# A nanobody against an AdoMet activation domain protein

An asparagine, next to an aspartate in a surface loop, marked this site on the target, an AdoMet activation domain-containing protein from an Ignavibacteriales bacterium. The binder was a nanobody (VHH). Nothing was measured in a laboratory: every structure and outcome described here was computed.

Target, possibly one domain of the protein: MDSIISLKQSILKDFQIDYNDCSINENKIIELLGYNDDTVPETVEESVKYILNELPGKVKLHSGYKIFNPRKVILDNNKFIIDNRLFNCGKIIYSSLKKSESISFLVASIGKEIENWSRHFMDNNEMLKGYLIDKIASELVEQLADKTEKFLEDDLEEIELKATNRYSPGYCGWSVSDQQNLFSLLPSMFCGVSVNSDSLMTPIKSVSAVIGVGKQVEKKDYQCSICDIDFCYKRERNA

Starting nanobody: DVQLVESGGGLVQPGGSLRLSCAASESNFSTYDMAWYRQGPGEQRELVAVISPNGETGYADSVKGRFTISRDNAKNMVYLLMSNLRPEDTAVYYCNRDSNGPWGQGTQVTVSS

Modelled complex:
Amino acid sequence: MDSIISLKQSILKDFQIDYNDCSINENKIIELLGYNDDTVPETVEESVKYILNELPGKVKLHSGYKIFNPRKVILDNNKFIIDNRLFNCGKIIYSSLKKSESISFLVASIGKEIENWSRHFMDNNEMLKGYLIDKIASELVEQLADKTEKFLEDDLEEIELKATNRYSPGYCGWSVSDQQNLFSLLPSMFCGVSVNSDSLMTPIKSVSAVIGVGKQVEKKDYQCSICDIDFCYKRERNA
Amino acid sequence: DVQLVESGGGLVQPGGSLRLSCAASESNFSTYDMAWYRQGPGEQRELVAVISPNGETGYADSVKGRFTISRDNAKNMVYLLMSNLRPEDTAVYYCNRDSNGPWGQGTQVTVSS
């Protein structure tokens, strides 16, 4: 099996994911709201059931990844470089990436309709429904990213490569401004996602990330414990 | 339309040095990351070094400590100082600012005993 040789060209894959393959149900939403199977107000329970019934029609699950040709990748001095694009990822992320032979980008999005749906309820003073939709959307896009990362890992395993944790611009001490460079190395509107002048993704419920790829890389859960960022979303999900 | 002209290649002995130059024709040169690539006989083109507008650099492991990339934004020039050259550094060297092209003709470096 030709591990690094099989990466002589970039690998690009994208997926349309069936909503039914996601694990969003009433129990998960109750956990997201902070209830522990204790008393759930009837109005909350009714709103959750309504949202879950309508949710499949409000999302478009699109994700993918690009694994770069190792000959176009440099890892050096707390940075990674792909082609002519330099990414100042910082010490924390670099420490995880530095033994990689290449880099992969991952993108996931659940579409724009769900954020418009939440805003509709907010604008009509139905704050509970608007809030619930927003929370569910955030969890759903993270689940989509998890599934897509698993697809990437399965492809890598077939050629005896491994993956690091995923890291996103704007987290772990990495500037969100590198989002522009990240999307400049992907096809236009990859997974339906674009980046605005403030380096923020559209649709809002989207994820972008980098993942190191190689024979000697590994996932390390405890790296979040040495990070000084007080409000890291990945730390909360990995707890 | 961007034109990139590489020069400074030649035949050297192992351990020798060369300085490659890249002249760019565009007035907005100072805003781009610039890179050197090389392509050895029968090989794919590979990234060697990159320099940002602010002078931050990165080097492939195979050349780290031996090659130095630099730029002169006032003159629209990028340079690659190559020291302690080895036979495996034999390649056509290209500078560019977009890995998808356009590419210049490159400059041949041959390291032969």

Residues are numbered sequentially along each chain, not by an antibody scheme. At the start, binder D33, Y37, N96 and R97 gathered around that asparagine, target N84, while binder S99 met target D83. CDR2 lay along the target strands carrying D76, K79 and I81, and framework residues reached target K8, R71 and I74. Each candidate was made by mutating the best nanobody so far, the running best, and was compared with it.

## Around the target's asparagine loop

The first candidate carried D33A, in CDR1, where the aspartate had rested against target N84. The mutation was predicted to be neutral for binding and was not kept. Alanine still touched N84 and added a backbone hydrogen bond to it. Binder Y37 switched its hydrogen bond from N84 to target D83, V50 gained contact with target L86, and N96 lost its backbone bond to N84. The carboxylate appeared dispensable.

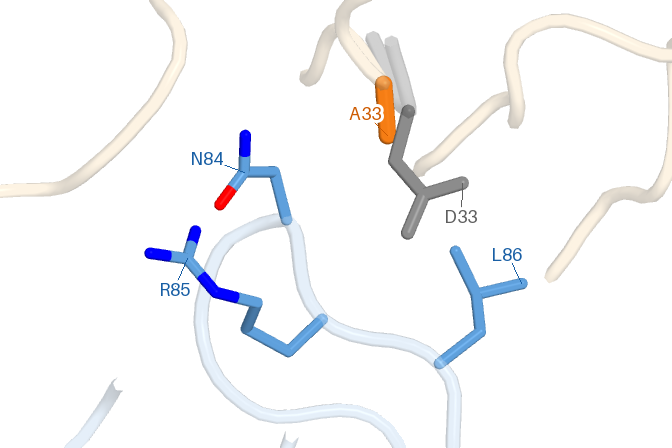
Binder D33A beside target N84, R85 and L86, with the old side chain gray, the new one orange and target residues blue. Throughout, dashed lines are the polar contacts of just the one model drawn; the text counts only contacts that most of the models share.

Next came Y59F in CDR2 together with R97I in CDR3. The old residues had made backbone hydrogen bonds to target D76 and N84, respectively. With both mutations, predicted engagement was enhanced, and this candidate became the running best. Both bonds persisted, so the contacts did not explain the gain. Shedding a hydroxyl and a charge may have eased the removal of water from the interface, but neither mutation could be credited alone.

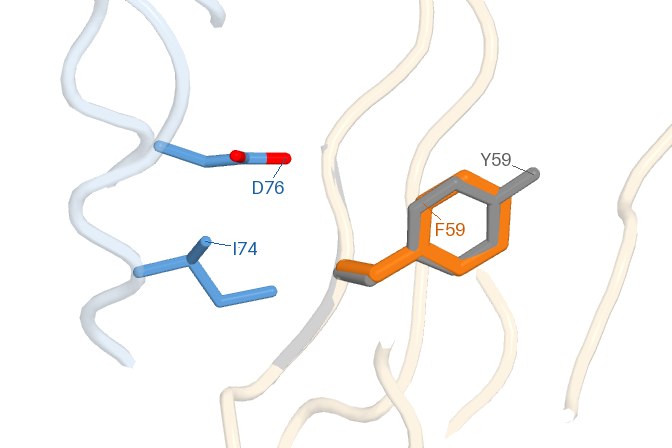
Binder Y59F near target I74 and D76.

S99K replaced a CDR3 serine that lay against target D83 and hydrogen-bonded to it. When lysine was introduced, predicted binding was greatly weakened, and the serine stayed. The complex could not be modelled reliably. Lysine might seem a natural partner for aspartate, but its long chain probably fitted poorly where a short hydroxyl had served.

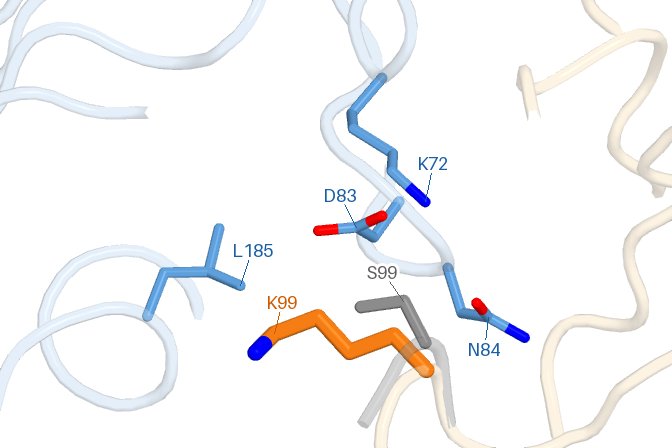
Binder S99K with target K72, D83, N84 and L185.

## CDR2 and the target strands

T57Y altered a threonine whose backbone was hydrogen-bonded to target K79. Against the running best, this candidate was computed to be about equivalent, and it was set aside. Tyrosine only grazed target D76 and K79. The backbone bond was gone, which suggested that it contributed little.

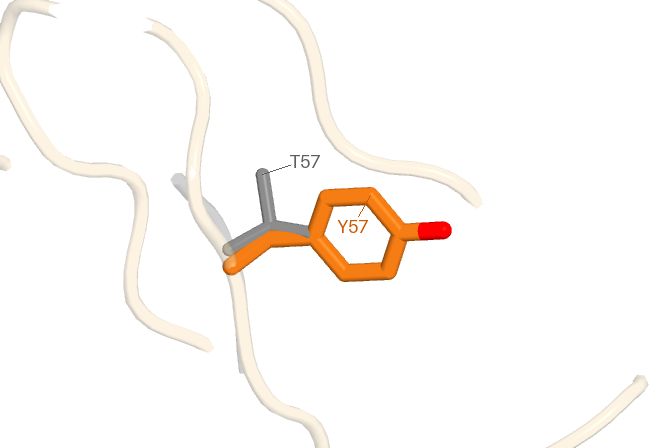
Binder T57Y, with no target residue close enough to be drawn.

G58Q added a side chain where glycine had lightly brushed target I74, D76 and I81. The variant was predicted to reduce affinity sharply, so glycine was retained. No dependable binding geometry emerged. Glycine may have let CDR2 lie close to the strands, leaving no room for glutamine: a residue with little contact can still be hard to replace.

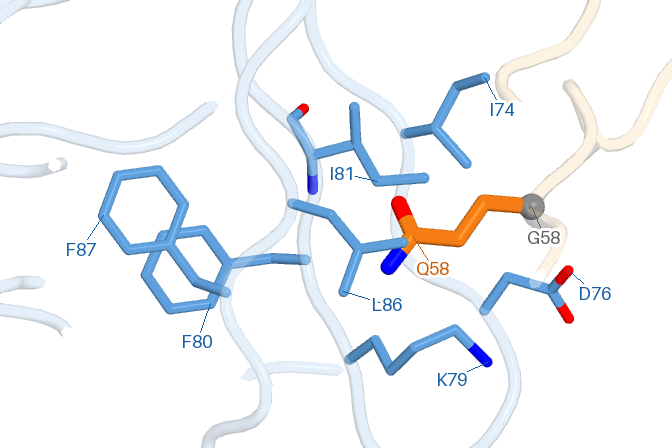
Binder G58Q laid onto the earlier design's pose, among target residues including I74, D76, K79 and I81.

F59I exchanged a ring for a branched side chain at a residue bonded through its backbone to target D76. Predicted affinity held steady, and F59 remained. Isoleucine made the same bond, as tyrosine had, so this contact seemed not to need an aromatic ring.

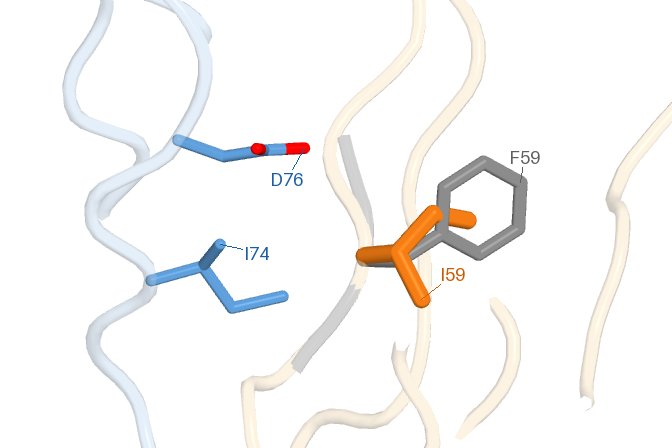
Binder F59I near target I74 and D76.

## CDR1, CDR3 and their neighbours

I97L and D98Q were tried together. Isoleucine had made a backbone hydrogen bond to target N84, which the aspartate only skimmed. The pair was judged neutral for predicted binding and was not adopted. Both new residues made just slight contact with N84, while binder E43 gained a salt bridge to target R71. Gains and losses may have offset each other.

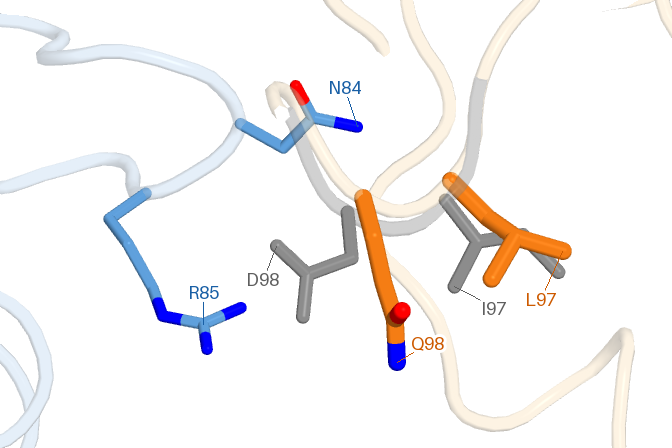
Binder I97L and D98Q beside target N84 and R85.

Another candidate combined D33I, at the aspartate lying against target N84, with G58P, at the glycine near target I74, D76 and I81. Its modelled engagement was severely impaired, and it was discarded. No trustworthy pose was found. Proline could have distorted CDR2, or branched isoleucine could have crowded N84, but their effects could not be separated.

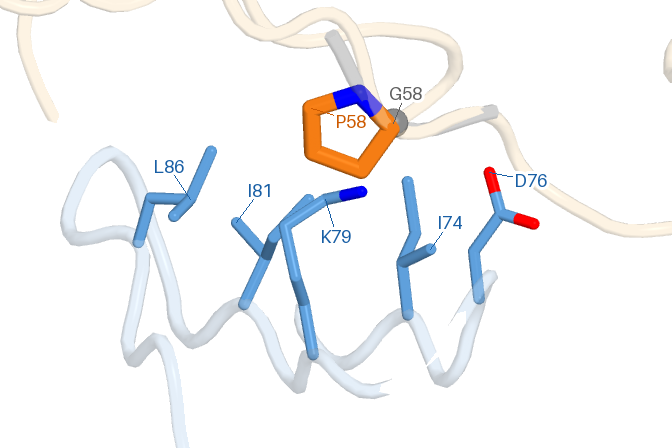
Binder G58P laid onto the earlier design's pose, near target I74, D76, K79, I81 and L86.

D33Q alone put a longer, neutral side chain at that same contact with target N84. Predicted binding was much weakened, and the mutation was dropped. The variant could not be placed on the target with confidence. Since alanine had been tolerated, extra length was a likelier cause than lost charge.

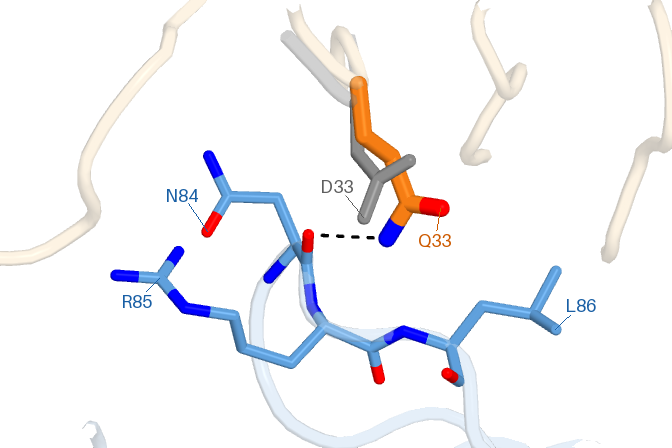
Binder D33Q beside target N84, R85 and L86.

I97L was then made by itself, at the isoleucine whose backbone bonded to target N84. The candidate was computed to bind more strongly and became the running best. Leucine kept the bond and added no new contact. Moving the branch point away from the backbone may have let CDR3 settle more comfortably. In the earlier pair, D98Q had apparently masked this benefit.

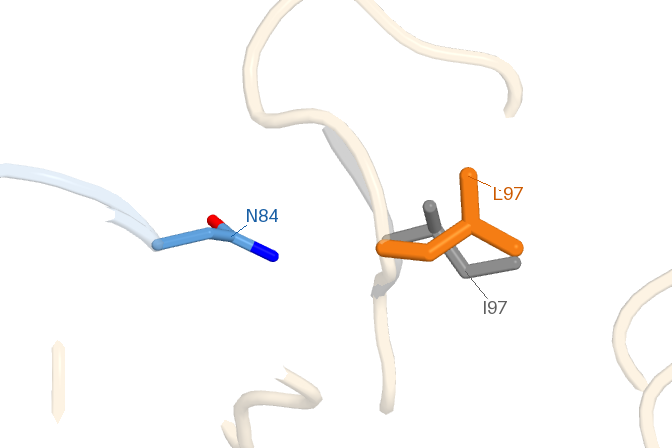
Binder I97L next to target N84.

T57R and L97G changed residues with backbone hydrogen bonds to target K79 and N84, respectively. Together they were predicted to lower affinity greatly, and neither was kept. The binding geometry was too uncertain to interpret. Arginine might have been repelled by K79, or glycine might have loosened CDR3.

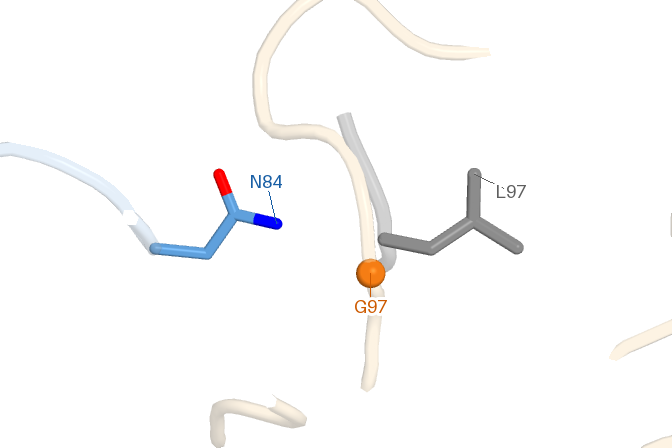
Binder L97G next to target N84.

## The contact with target D83

S99K was revisited with L97 in place, again replacing the serine hydrogen-bonded to target D83. Predicted affinity fell steeply, and the serine was retained. Lysine lay against target D83 and L185 but formed neither a hydrogen bond nor a salt bridge, and binder N96 lost a hydrogen bond to target N84. Opposite charges evidently were not enough without suitable geometry.

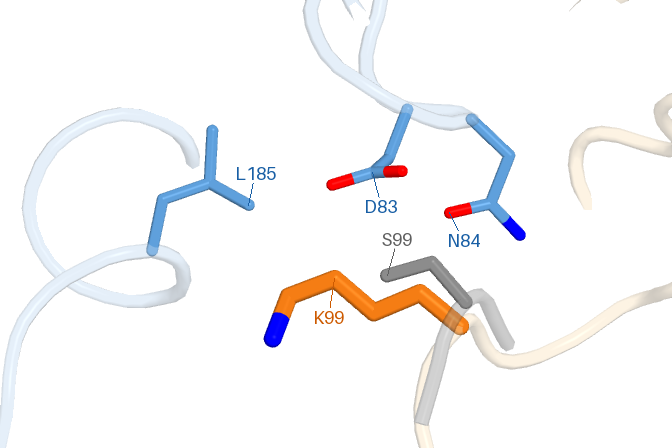
Binder S99K with target D83, N84 and L185.

S99N offered target D83 an amide in place of the serine hydroxyl. It was predicted to be a heavy loss for binding and was rejected. Yet asparagine still touched D83 and hydrogen-bonded to it. Binder D33 gained a backbone bond to target N84 and Y37 a bond to D83, while N96 lost one to N84. These contacts did not readily explain the loss, though even asparagine may have been too bulky.

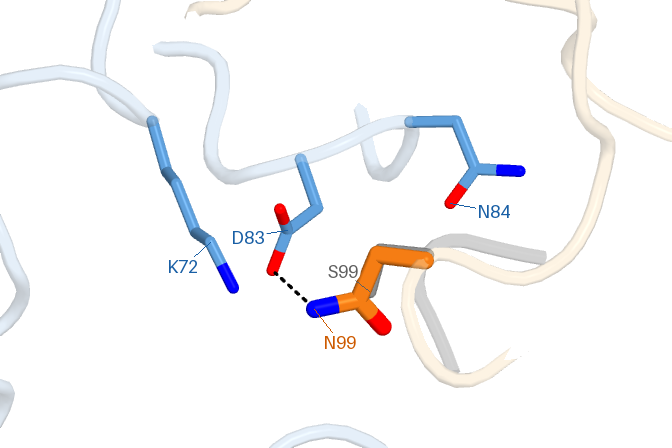
Binder S99N with target K72, D83 and N84.

S99R put a guanidinium group where serine had bonded to target D83. Modelled engagement was impaired, and the running best stood. Like lysine, arginine touched target D83 and L185 without a salt bridge. Binder Y37 gained a bond to D83, and N96 lost one to target N84. Again, a larger side chain seemed to suit the position poorly.

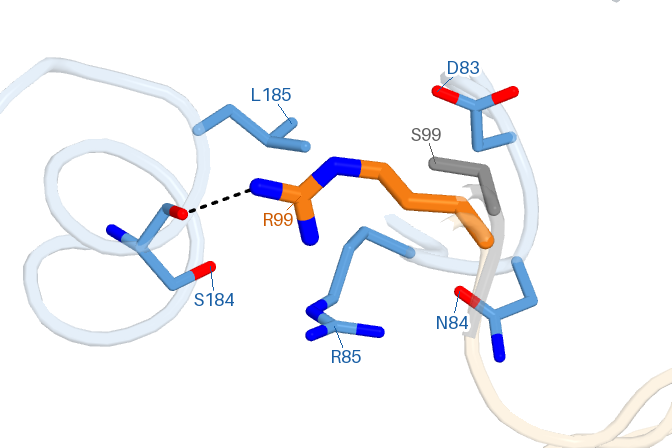
Binder S99R with target D83, N84, R85, S184 and L185.

## Both sides of the D83–N84 loop

D33N converted a carboxylate to an amide of similar size. In the running best, the aspartate made only glancing contact with target N84, R85 and L86. With asparagine, predicted binding improved, and the mutation was carried forward. N33 nestled against N84 and L86, bonding to N84 through its own backbone and also to the backbone of N84. Binder Y37 switched from N84 to target D83, and N96 lost a bond to N84. Unlike aspartate, asparagine can donate a side-chain hydrogen bond, and it probably did so here without the excess length of glutamine.

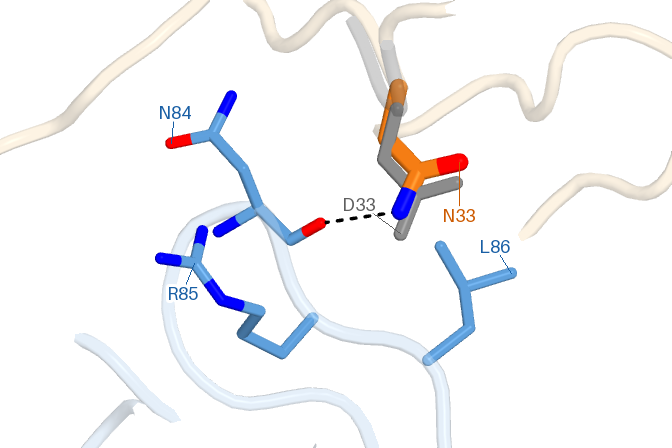
Binder D33N beside target N84, R85 and L86.

S99N was tried with N33 present, at the serine that still bonded to target D83. Against the new running best, its predicted binding was weaker, and it was not kept. The hydrogen bond and close contact with D83 both survived, again suggesting that size or geometry mattered beyond the bond itself.

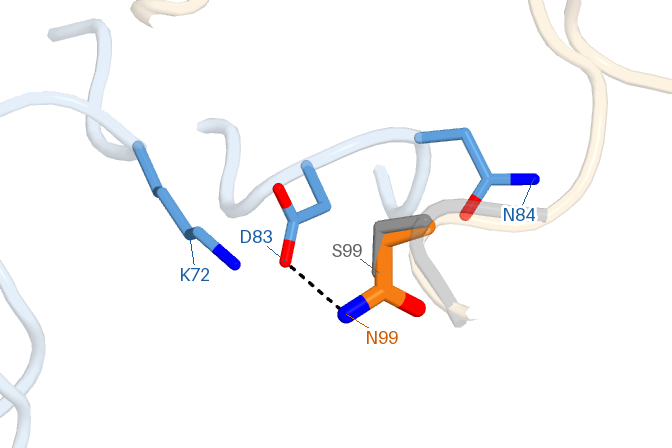
Binder S99N with target K72, D83 and N84.

S99K was also made in this background, removing the same hydroxyl from target D83. The variant was predicted to reduce affinity drastically, and serine remained. It gave no reliable pose, consistent with a poor fit for long side chains here.

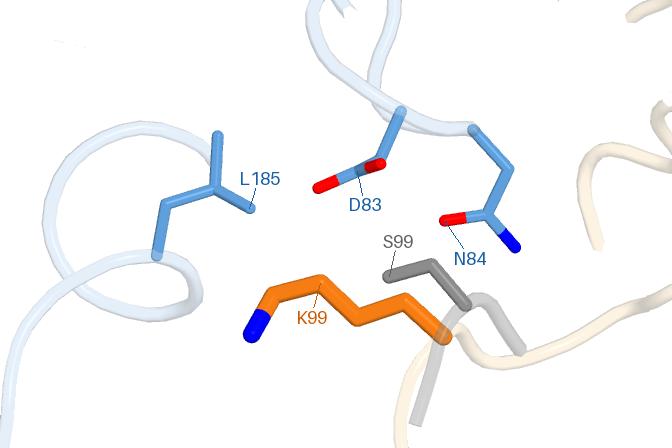
Binder S99K with target D83, N84 and L185.

## What the target wants

The best design overall carried D33N, Y59F and R97L. Its predicted binding was far better than that of the starting nanobody, although its interface was modelled with only moderate confidence.

Final nanobody: DVQLVESGGGLVQPGGSLRLSCAASESNFSTYNMAWYRQGPGEQRELVAVISPNGETGFADSVKGRFTISRDNAKNMVYLLMSNLRPEDTAVYYCNLDSNGPWGQGTQVTVSS

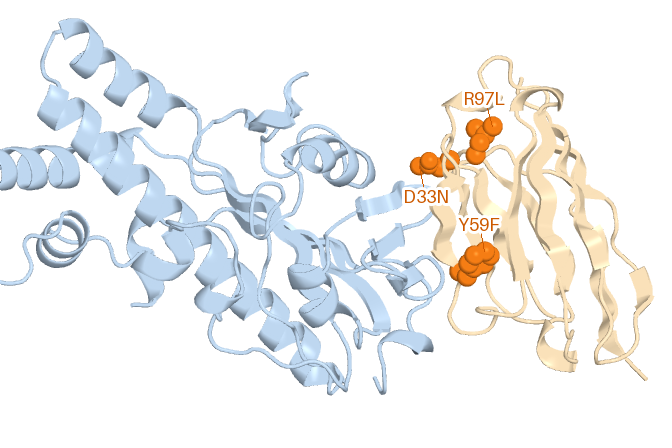
The whole final complex, with the target pale blue, the binder pale orange and side chains that differ from the start shown as orange spheres.

The predictions favored compact polar side chains around target D83 and N84: asparagine at binder position 33 and serine at 99, supported by Y37 and the backbone of N96. At 97 they favored leucine over isoleucine, although it made no close contact with the target in the final model. Along the target strands they favored glycine at binder position 58, while 57 tolerated tyrosine, and 59 held target D76 through its backbone with either phenylalanine or isoleucine.

The rest of the interface was never mutated, so its preferences remained untested. Binder Q44, E46 and L47 met target R71, binder V50 and A60 covered the hydrophobic target residues I81, L86 and I74, and binder K64 formed a salt bridge with target D76.

The predictions argued against added bulk at the close contacts: glutamine at binder position 33 or 58, and asparagine, lysine or arginine at 99, however inviting the negative charge of target D83 appeared.